Mutations in an antibody Fv modelled against Wolbachia thiamine diphosphokinase

Target sequence: MPSIVTGITGGAIDHILQNINIFLSTGSIFYTPSPPMVGYTLQKGITHFFSLPKNTKISLLGIPRAQISTKGLKWELHLSNLAFPGKNSCFNRSLGNKVSVEVHSGICLAMIYLETVDDAARHHVRQVKK

Starting Fv sequence: VH: EVQLVESGGGLVQPGGSLRLSCAASGYLSIMAAINWVRQAPGKGLEWVGDIQFYYGVTNYNQNFKDRFTISRDKSKNTAYLQMNSLRAEDTAVYYCARTNGVVVEGVLDYYWGQGTLVTVSS VL: DIQMTQSPSSLSASVGDRVTITCRASESSGDSRFASLNWFQQKPGKAPKLLIYSTKYLQSGVPSRFSGSGSGTDFTLTISSLQPEDFATYYCHQLSIDTEAFGQGTKVEIK

Folding the sequences together gives this model.
């Protein structure tokens, strides 16, 4: 079962960074409630499709690095190199059909800002006990 | 666990119309898409179209675009396939299937209902 | 529009055999790099079941005797050692930004 940690933004910054590191290494979903946001770990060789309304905020981060291509975004990426530290695609916008993200190499974190809670994220979220 | 249940199949005469329903039990993800896929007796799978459940954006196989319309009712957690001007070749089991297009821990979220039979004959 | 052509249309095999099914996508006027190739298994009277997503990755719970490979327009599903429960019809499937397409299916029968 996927391991998803809630509350990753409510603690010290070093704990936030470590939680993100854990999510990226395990391929888990993470979720924040305010603002509603779902994070997906996108791995090499997979094209991911997101059904999103027009103007949905989406950030794409290479952590530590990723090369990706997109379709359905306001600012398209074509074999673009993302890196942390480095350049990433923050606060991009969907165009109102599916958004596809193909990861050619590395690991990409996709952060999607939604109007309501994603059902898949809620069903996969495991509450972390203290 | 989300379950999908198709209903509304049955016998209809050529030229007639029929509306199929795909009811989801449980909460559908805001990113969910509902697909309609049909299978004629002894034949393969044929994609009819889809709908982004919460936003209403649809895509169609061009072979059906003029006669079939996909819609949904969010309050009933249900998607619909309206079929018009039916012909004998539309006889098939019609499945609905849900996906959100992403992979989480080795699972692509792609789940099927049980199907509902539509028979178009005199 | 994308058309998917599987080969063979049917085959007979014995338990323990290595089985290979191929799938060819027609050329598209669009950007094919934004598509995903999947494989489904269907037994009579049942809805399809996903085996392989994104060309080569096993869906969770699928036995490791199933594998996928391919690139461009040519793709392969392999069953390394056929088991009694593997007699079924197999479909390749392409998921893209605004369309999906299935191959015509390959029926695997017991010899």
């Amino acid at each position: 079962m996927p391991s998803i940690v809630t509350g990753i933004t409510g603690g010290a910054i070093d704990h936030i960074l470590q939680n993100i590191n854990i999510f990226l290494s395990t391929g888990s979903i993470f979720y924040t409630p305010s603002p509603p946001m779902v994070g997906y770990t996108l791995q090499k060789g997979i094209t991911h499709f997101f059904s999103l309304p027009k103007n949905t905020k989406i950030s794409l981060l290479g952590i530590p690095r990723a090369q990706i291509s997109t379709k359905g975004l306001k600012w398209e990426l074509h074999l673009s190199n993302l890196a942390f530290p480095g350049k990433n695609s923050c606060f991009n916008r969907s165009l109102g059909n599916k958004v596809s993200v193909e990861v050619h190499s590395g690991i990409c974190l996709a952060m999607i800002y939604l109007e309501t809670v994603d059902d898949a994220a809620r069903h996969h979220v495991r509450q972390v006990k203290k | 666990e989300v379950q999908l249940v198709e209903s509304g199949g049955g016998l209809v005469q050529p030229g007639g119309s029929l509306r199929l329903s795909c009811a989801a039990s449980g909460y559908l993800s805001i990113m969910a898409a509902i697909n309609w896929v049909r299978q004629a007796p002894g034949k393969g799978l044929e994609w009819v179209g889809d709908i982004q459940f919460y936003y209403g954006v649809t895509n169609y196989n061009q072979n059906f675009k003029d006669r079939f319309t996909i819609s949904r009712d969010k309050s009933k957690n249900t998607a619909y396939l309206q079929m018009n001007s039916l012909r004998a070749e539309d006889t098939a089991v019609y499945y609905c299937a849900r996906t959100n297009g992403v992979v989480v821990e080795g699972v692509l979220d792609y789940y099927w209902g049980q199907g509902t039979l539509v028979t178009v004959s005199s | 529009d994308i058309q998917m052509t599987q080969s063979p249309s049917s085959l007979s095999a014995s338990v323990g055999d290595r089985v290979t099914i191929t799938c060819r996508a027609s050329e598209s006027s669009g950007d094919s790099r934004f598509a995903s190739l999947n494989w489904f298994q269907q037994k009579p009277g049942k809805a399809p079941k996903l085996l392989i997503y994104s060309t080569k990755y096993l869906q969770s719970g699928v036995p490791s005797r199933f594998s996928g490979s391919g690139s461009g327009t040519d793709f392969t599903l392999t069953i390394s050692s056929l088991q009694p429960e593997d007699f079924a019809t197999y479909y390749c499937h392409q998921l893209s930004i605004d369309t999906e397409a299935f191959g015509q299916g390959t029926k695997v029968e017991i010899k």

The target is thiamine diphosphokinase from an unclassified Wolbachia, possibly a single domain of the enzyme. The site consists largely of strands, including Tyr40, Gly45 to Phe50 and Ser69 to Lys71. Loop residues such as Ser51 to Pro53, Lys98 and Leu114 border it, along with the helical His123 and His124.

Binder residues carry H: for the heavy chain or L: for the light chain, and target residues have no prefix. Numbering is sequential along each chain. All structures and binding outcomes here are predictions, with no experimental measurements behind them. Each mutant is compared with the parent sequence, the best design up to that point. The first parent is the starting Fv, which cannot be placed on the target with confidence.

(1) The first mutant combines H:p.Tyr55Asn in CDR-H2 with L:p.Ser96Asn in CDR-L3. Neither original residue has known contacts, given the parent's uncertain placement. The mutant is predicted to bind worse and is discarded. Its own placement is also unreliable, so neither asparagine can be singled out as the cause.

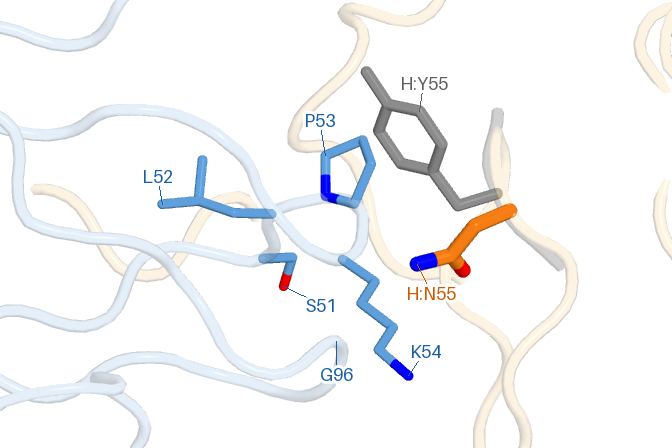
H:p.Tyr55Asn near target Ser51 to Lys54 and Gly96, with the old side chain gray, the new one orange and target residues blue. Only one of the repeated predictions is pictured each time, with dashes for its possible hydrogen bonds; only those that persist from model to model count as bonds in the text.

(2) H:p.Ile30His in CDR-H1 and H:p.Val104Tyr in CDR-H3 replace aliphatic residues, both without assignable partners, with more polar rings. Predicted binding stays about the same, and the parent sequence is retained. No dependable binding geometry emerges.

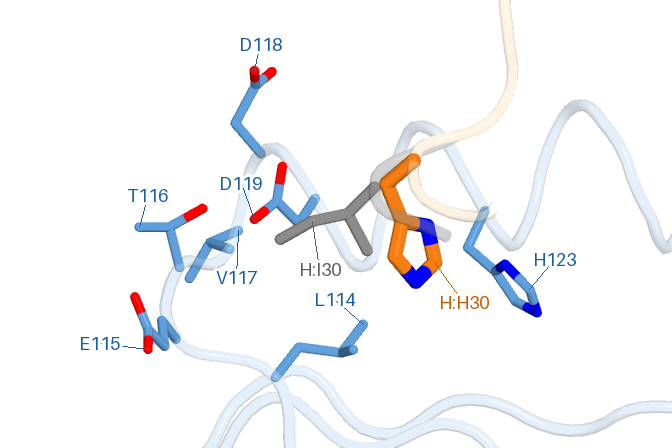
H:p.Ile30His with target Leu114 to Asp119 and His123.

(3) H:p.Tyr55Ile is paired with H:p.Gly101Val in CDR-H3, again at positions whose contacts are unknown. The modelled interface deteriorates, and both mutations are dropped. The docking remains uncertain. Valine may restrict a loop conformation that glycine permits, but the loss of the ring at H:55 could equally be responsible.

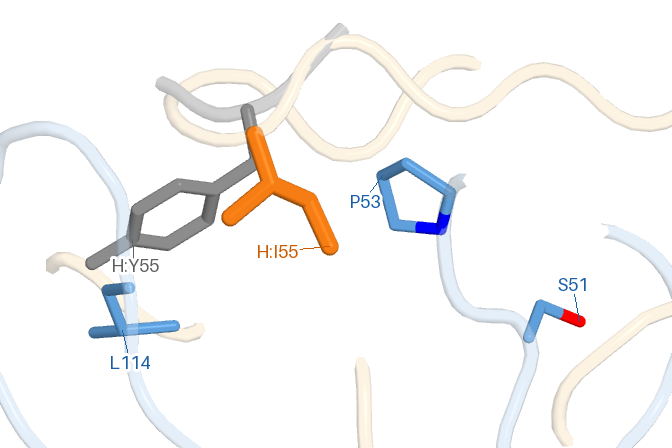
H:p.Tyr55Ile with target Ser51, Pro53 and Leu114, the old binder superposed on the new pose.

(4) H:p.Met31Asn in CDR-H1 and L:p.Ser54Glu in CDR-L2 introduce an amide and a negative charge where no partners are established. This pair is predicted to bind worse than the parent sequence and is set aside. With no trustworthy model of the complex, the two effects cannot be traced to contacts.

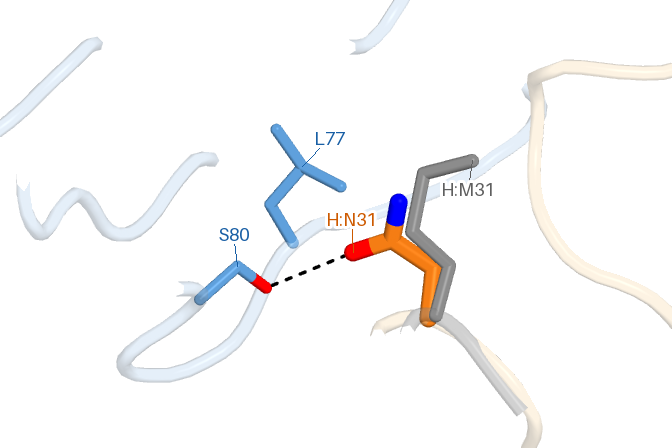
H:p.Met31Asn with target Leu77 and Ser80, the old binder superposed on the new pose.

(5) L:p.Ser96Leu alone replaces the small CDR-L3 serine, whose contacts are undefined, with a larger hydrophobic residue. The modelled interface deteriorates, so serine stays. The orientation is still unresolved. A preference for a small residue here would fit both this result and the asparagine in mutant 1.

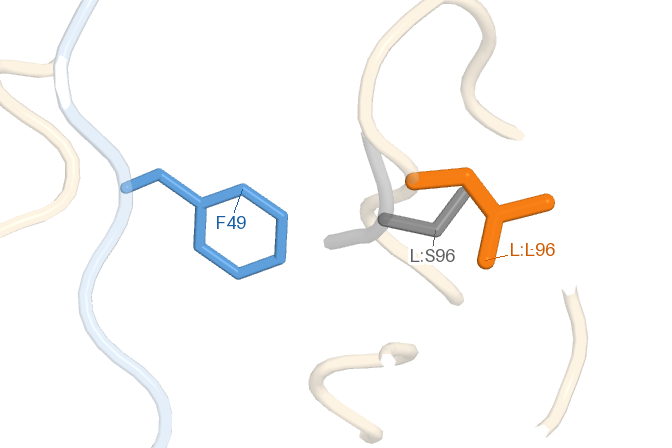
L:p.Ser96Leu with target Phe49.

(6) L:p.Ser54Thr adds a methyl group to a CDR-L2 residue with no assigned partner. Despite the conservative chemistry, the mutant is predicted to bind worse and is not kept. It too lacks a reliable placement. Threonine and the earlier glutamate are both larger than serine, so limited room is a possible explanation.

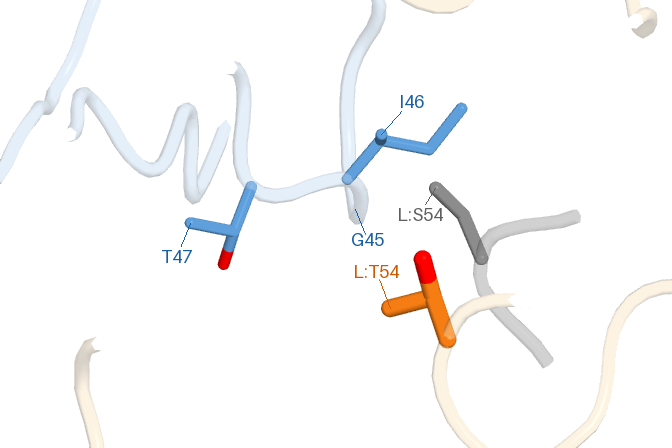
L:p.Ser54Thr with target Gly45, Ile46 and Thr47.

(7) H:p.Met31Glu puts a carboxylate in place of the CDR-H1 methionine, whose surroundings on the target are unknown. The modelled interface deteriorates, and the parent sequence stands. No contacts can be assigned, but both polar replacements at H:31 appear in mutants predicted to bind worse, suggesting that a hydrophobic side chain is useful there.

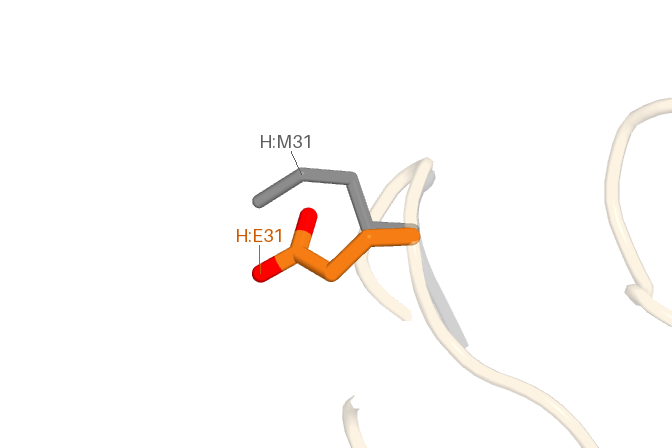
H:p.Met31Glu, the old binder superposed on the new pose, with no target residue near enough to draw.

(8) H:p.Gln52Asn shortens an amide side chain in CDR-H2, and H:p.Tyr55Phe removes a nearby hydroxyl. Neither old residue has defined contacts. The mutant is predicted to bind better and becomes the parent sequence. Contacts can now be read: H:Asn52 lies against Ser51, and H:Phe55 rests on Leu52, Pro53 and Leu114. A nonpolar ring plausibly suits this hydrophobic patch better than tyrosine, asparagine or isoleucine. However, every change at H:55 comes with a second mutation, so its own contribution is unresolved.

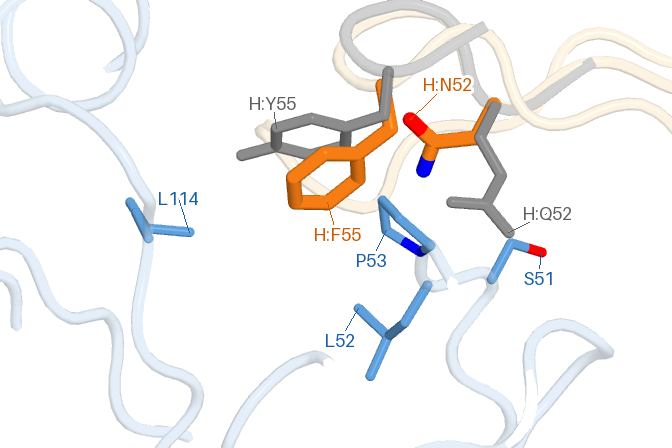
H:p.Tyr55Phe and H:p.Gln52Asn with target Ser51, Leu52, Pro53 and Leu114, the old binder superposed on the new pose.

(9) L:p.Ser32Tyr enlarges a CDR-L1 residue that makes no consistent contact with the target. The modelled interface is essentially unchanged, and the mutation is not adopted. The tyrosine finds no steady partner either, which probably explains why the added bulk matters so little.

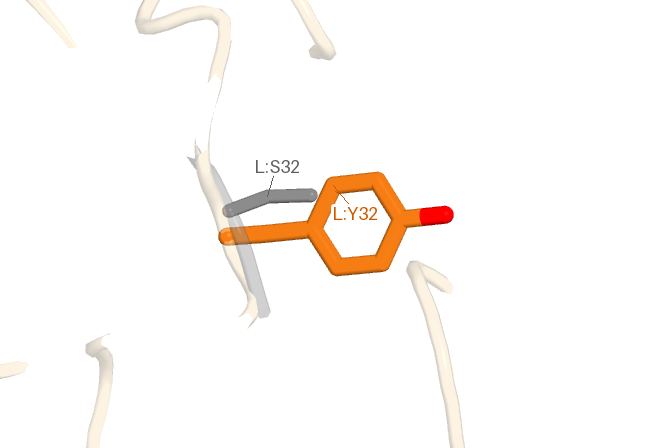
L:p.Ser32Tyr, with no target residue near enough to draw.

(10) H:p.Asp50Thr removes the CDR-H2 carboxylate that forms a salt bridge with Lys98. Predicted binding is similar, and the parent sequence keeps its aspartate. Threonine has no persistent target contact, while the backbone of L:Ser96 gains a hydrogen bond to Lys98. That bond may compensate, or the salt bridge may contribute little to begin with.

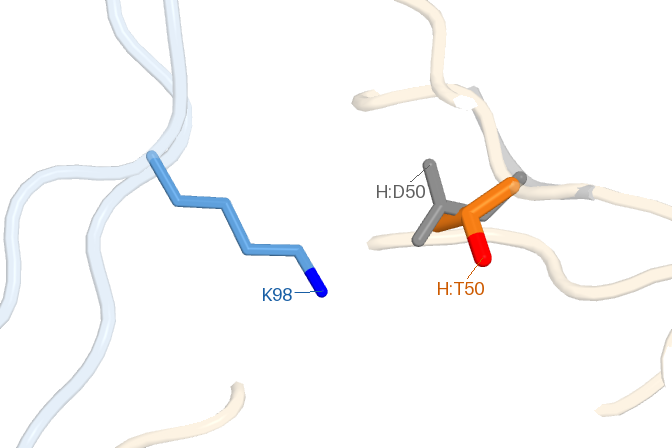
H:p.Asp50Thr with target Lys98.

(11) L:p.Phe34Leu alters a CDR-L1 residue that lies against Ser69 and Lys71. The modelled interface improves, and the mutation is carried forward. Leucine keeps both contacts and adds Thr70. The smaller, branched side chain probably fits along this polar strand more closely than a rigid ring, while still covering the aliphatic part of Lys71.

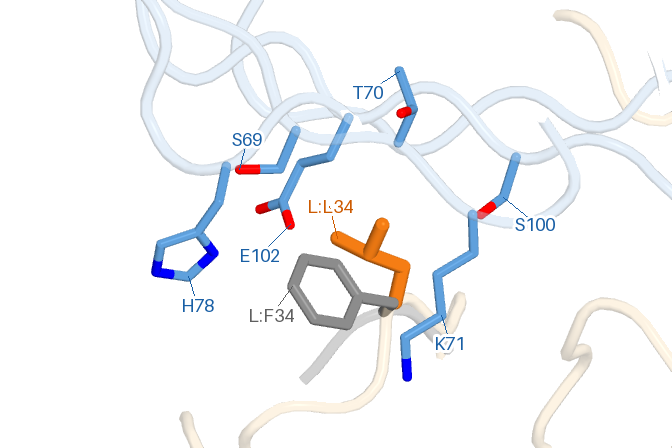
L:p.Phe34Leu with target Ser69 to Lys71, His78, Ser100 and Glu102.

(12) H:p.Ala33Asp places a charge at a CDR-H1 position with no stable target contact. This mutant is predicted to bind better and takes over as the parent sequence. H:Asp33 forms a hydrogen bond with Ser51. Meanwhile, H:Asn52 loses its hydrogen bond to the Ser51 backbone, and L:Glu100 loses a salt bridge with Lys98. A short carboxylate is a good acceptor for a serine hydroxyl, and the new bond may outweigh those losses.

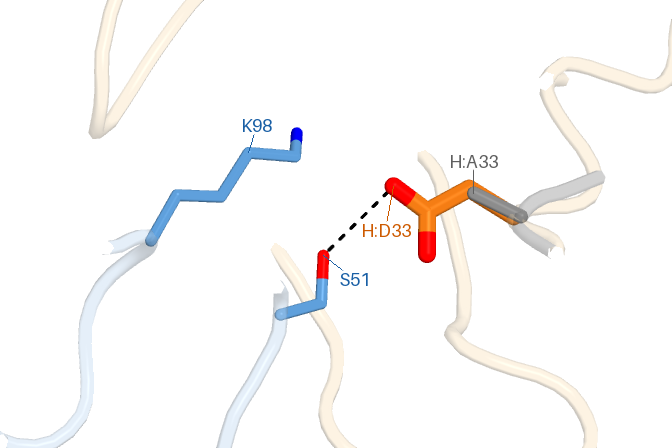
H:p.Ala33Asp with target Ser51 and Lys98.

(13) H:p.Thr99Leu changes a CDR-H3 residue without a regular partner, and L:p.Ser36Ala changes a CDR-L1 residue that touches Phe49. The modelled interface neither improves nor deteriorates appreciably, so neither is retained. H:Leu99 also lacks steady contact, and L:Ala36 still meets Phe49. Elsewhere, H:Ile30 gains contact with Val38, H:Tyr54 with Leu114, and L:Leu95 with Lys98. H:Tyr27 loses His123, H:Met31 loses Leu52, and the backbone hydrogen bond between H:Gly101 and Phe49 disappears. These shifts may roughly cancel.

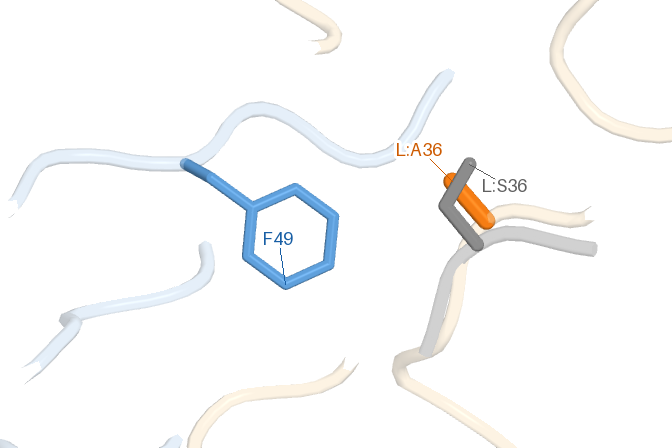
L:p.Ser36Ala with target Phe49.

(14) H:p.Val104Ile extends a CDR-H3 side chain that rests on Ile29. The mutant is predicted to bind about as well as the parent sequence, and valine stays. Isoleucine reaches Pro2 and Val128 as well as Ile29. In addition, H:Ile30 meets Val38, H:Tyr54 meets Ala120, and H:Lys74 forms a salt bridge with Asp118. The contacts do not explain why these additions bring no predicted gain.

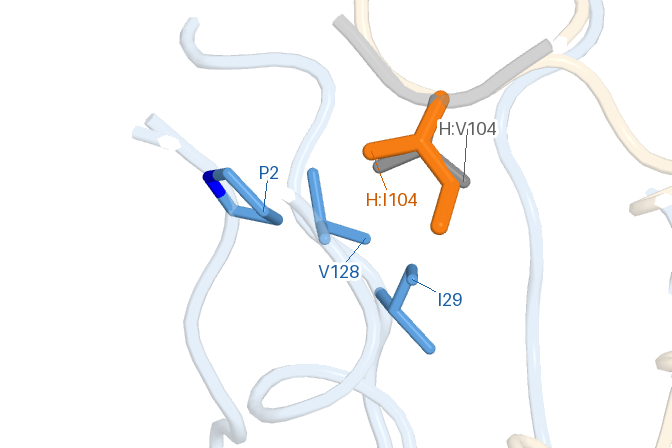
H:p.Val104Ile with target Pro2, Ile29 and Val128.

The best design overall is mutant 12, which carries H:p.Ala33Asp, H:p.Gln52Asn, H:p.Tyr55Phe and L:p.Phe34Leu. It is predicted to bind far better than the starting Fv, although confidence in its interface is only moderate.

Final Fv sequence: VH: EVQLVESGGGLVQPGGSLRLSCAASGYLSIMADINWVRQAPGKGLEWVGDINFYFGVTNYNQNFKDRFTISRDKSKNTAYLQMNSLRAEDTAVYYCARTNGVVVEGVLDYYWGQGTLVTVSS VL: DIQMTQSPSSLSASVGDRVTITCRASESSGDSRLASLNWFQQKPGKAPKLLIYSTKYLQSGVPSRFSGSGSGTDFTLTISSLQPEDFATYYCHQLSIDTEAFGQGTKVEIK

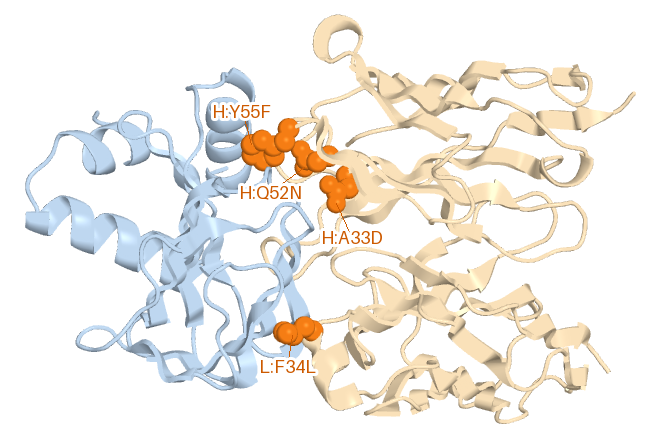
The final complex, with the target pale blue, the binder pale orange and side chains that differ from the start as orange spheres.

The predictions favor hydrophobic heavy-chain residues over the target's nonpolar patches. H:Phe55 covers Leu52, Pro53 and Leu114, assisted by H:Val57. H:Met31 contacts Tyr40, Phe50, Leu52 and Ile112, while H:Val102, H:Val103 and H:Val104 span Tyr40, Phe50, Ile46 and Ile29. In the light chain, leucine is preferred to phenylalanine at L:34, along Ser69 to Lys71. L:Ser36 and L:Leu95 meet Phe49, and L:Ser54 and L:Tyr57 meet Ile46.

At Ser51, the models favor short polar partners, with H:Asp33 supplying a hydrogen bond and H:Asn52 alongside. Backbone hydrogen bonds join H:Gly101 to Phe49 and L:Ile97 to Lys98, whereas the H:Asp50 salt bridge appears replaceable.

The changes to avoid, on the weaker evidence of uncertainly placed models, are glutamate at H:31, threonine at L:54 and leucine at L:96, each predicted to bind worse on its own. Extra bulk at L:32 or H:104 offers no predicted benefit.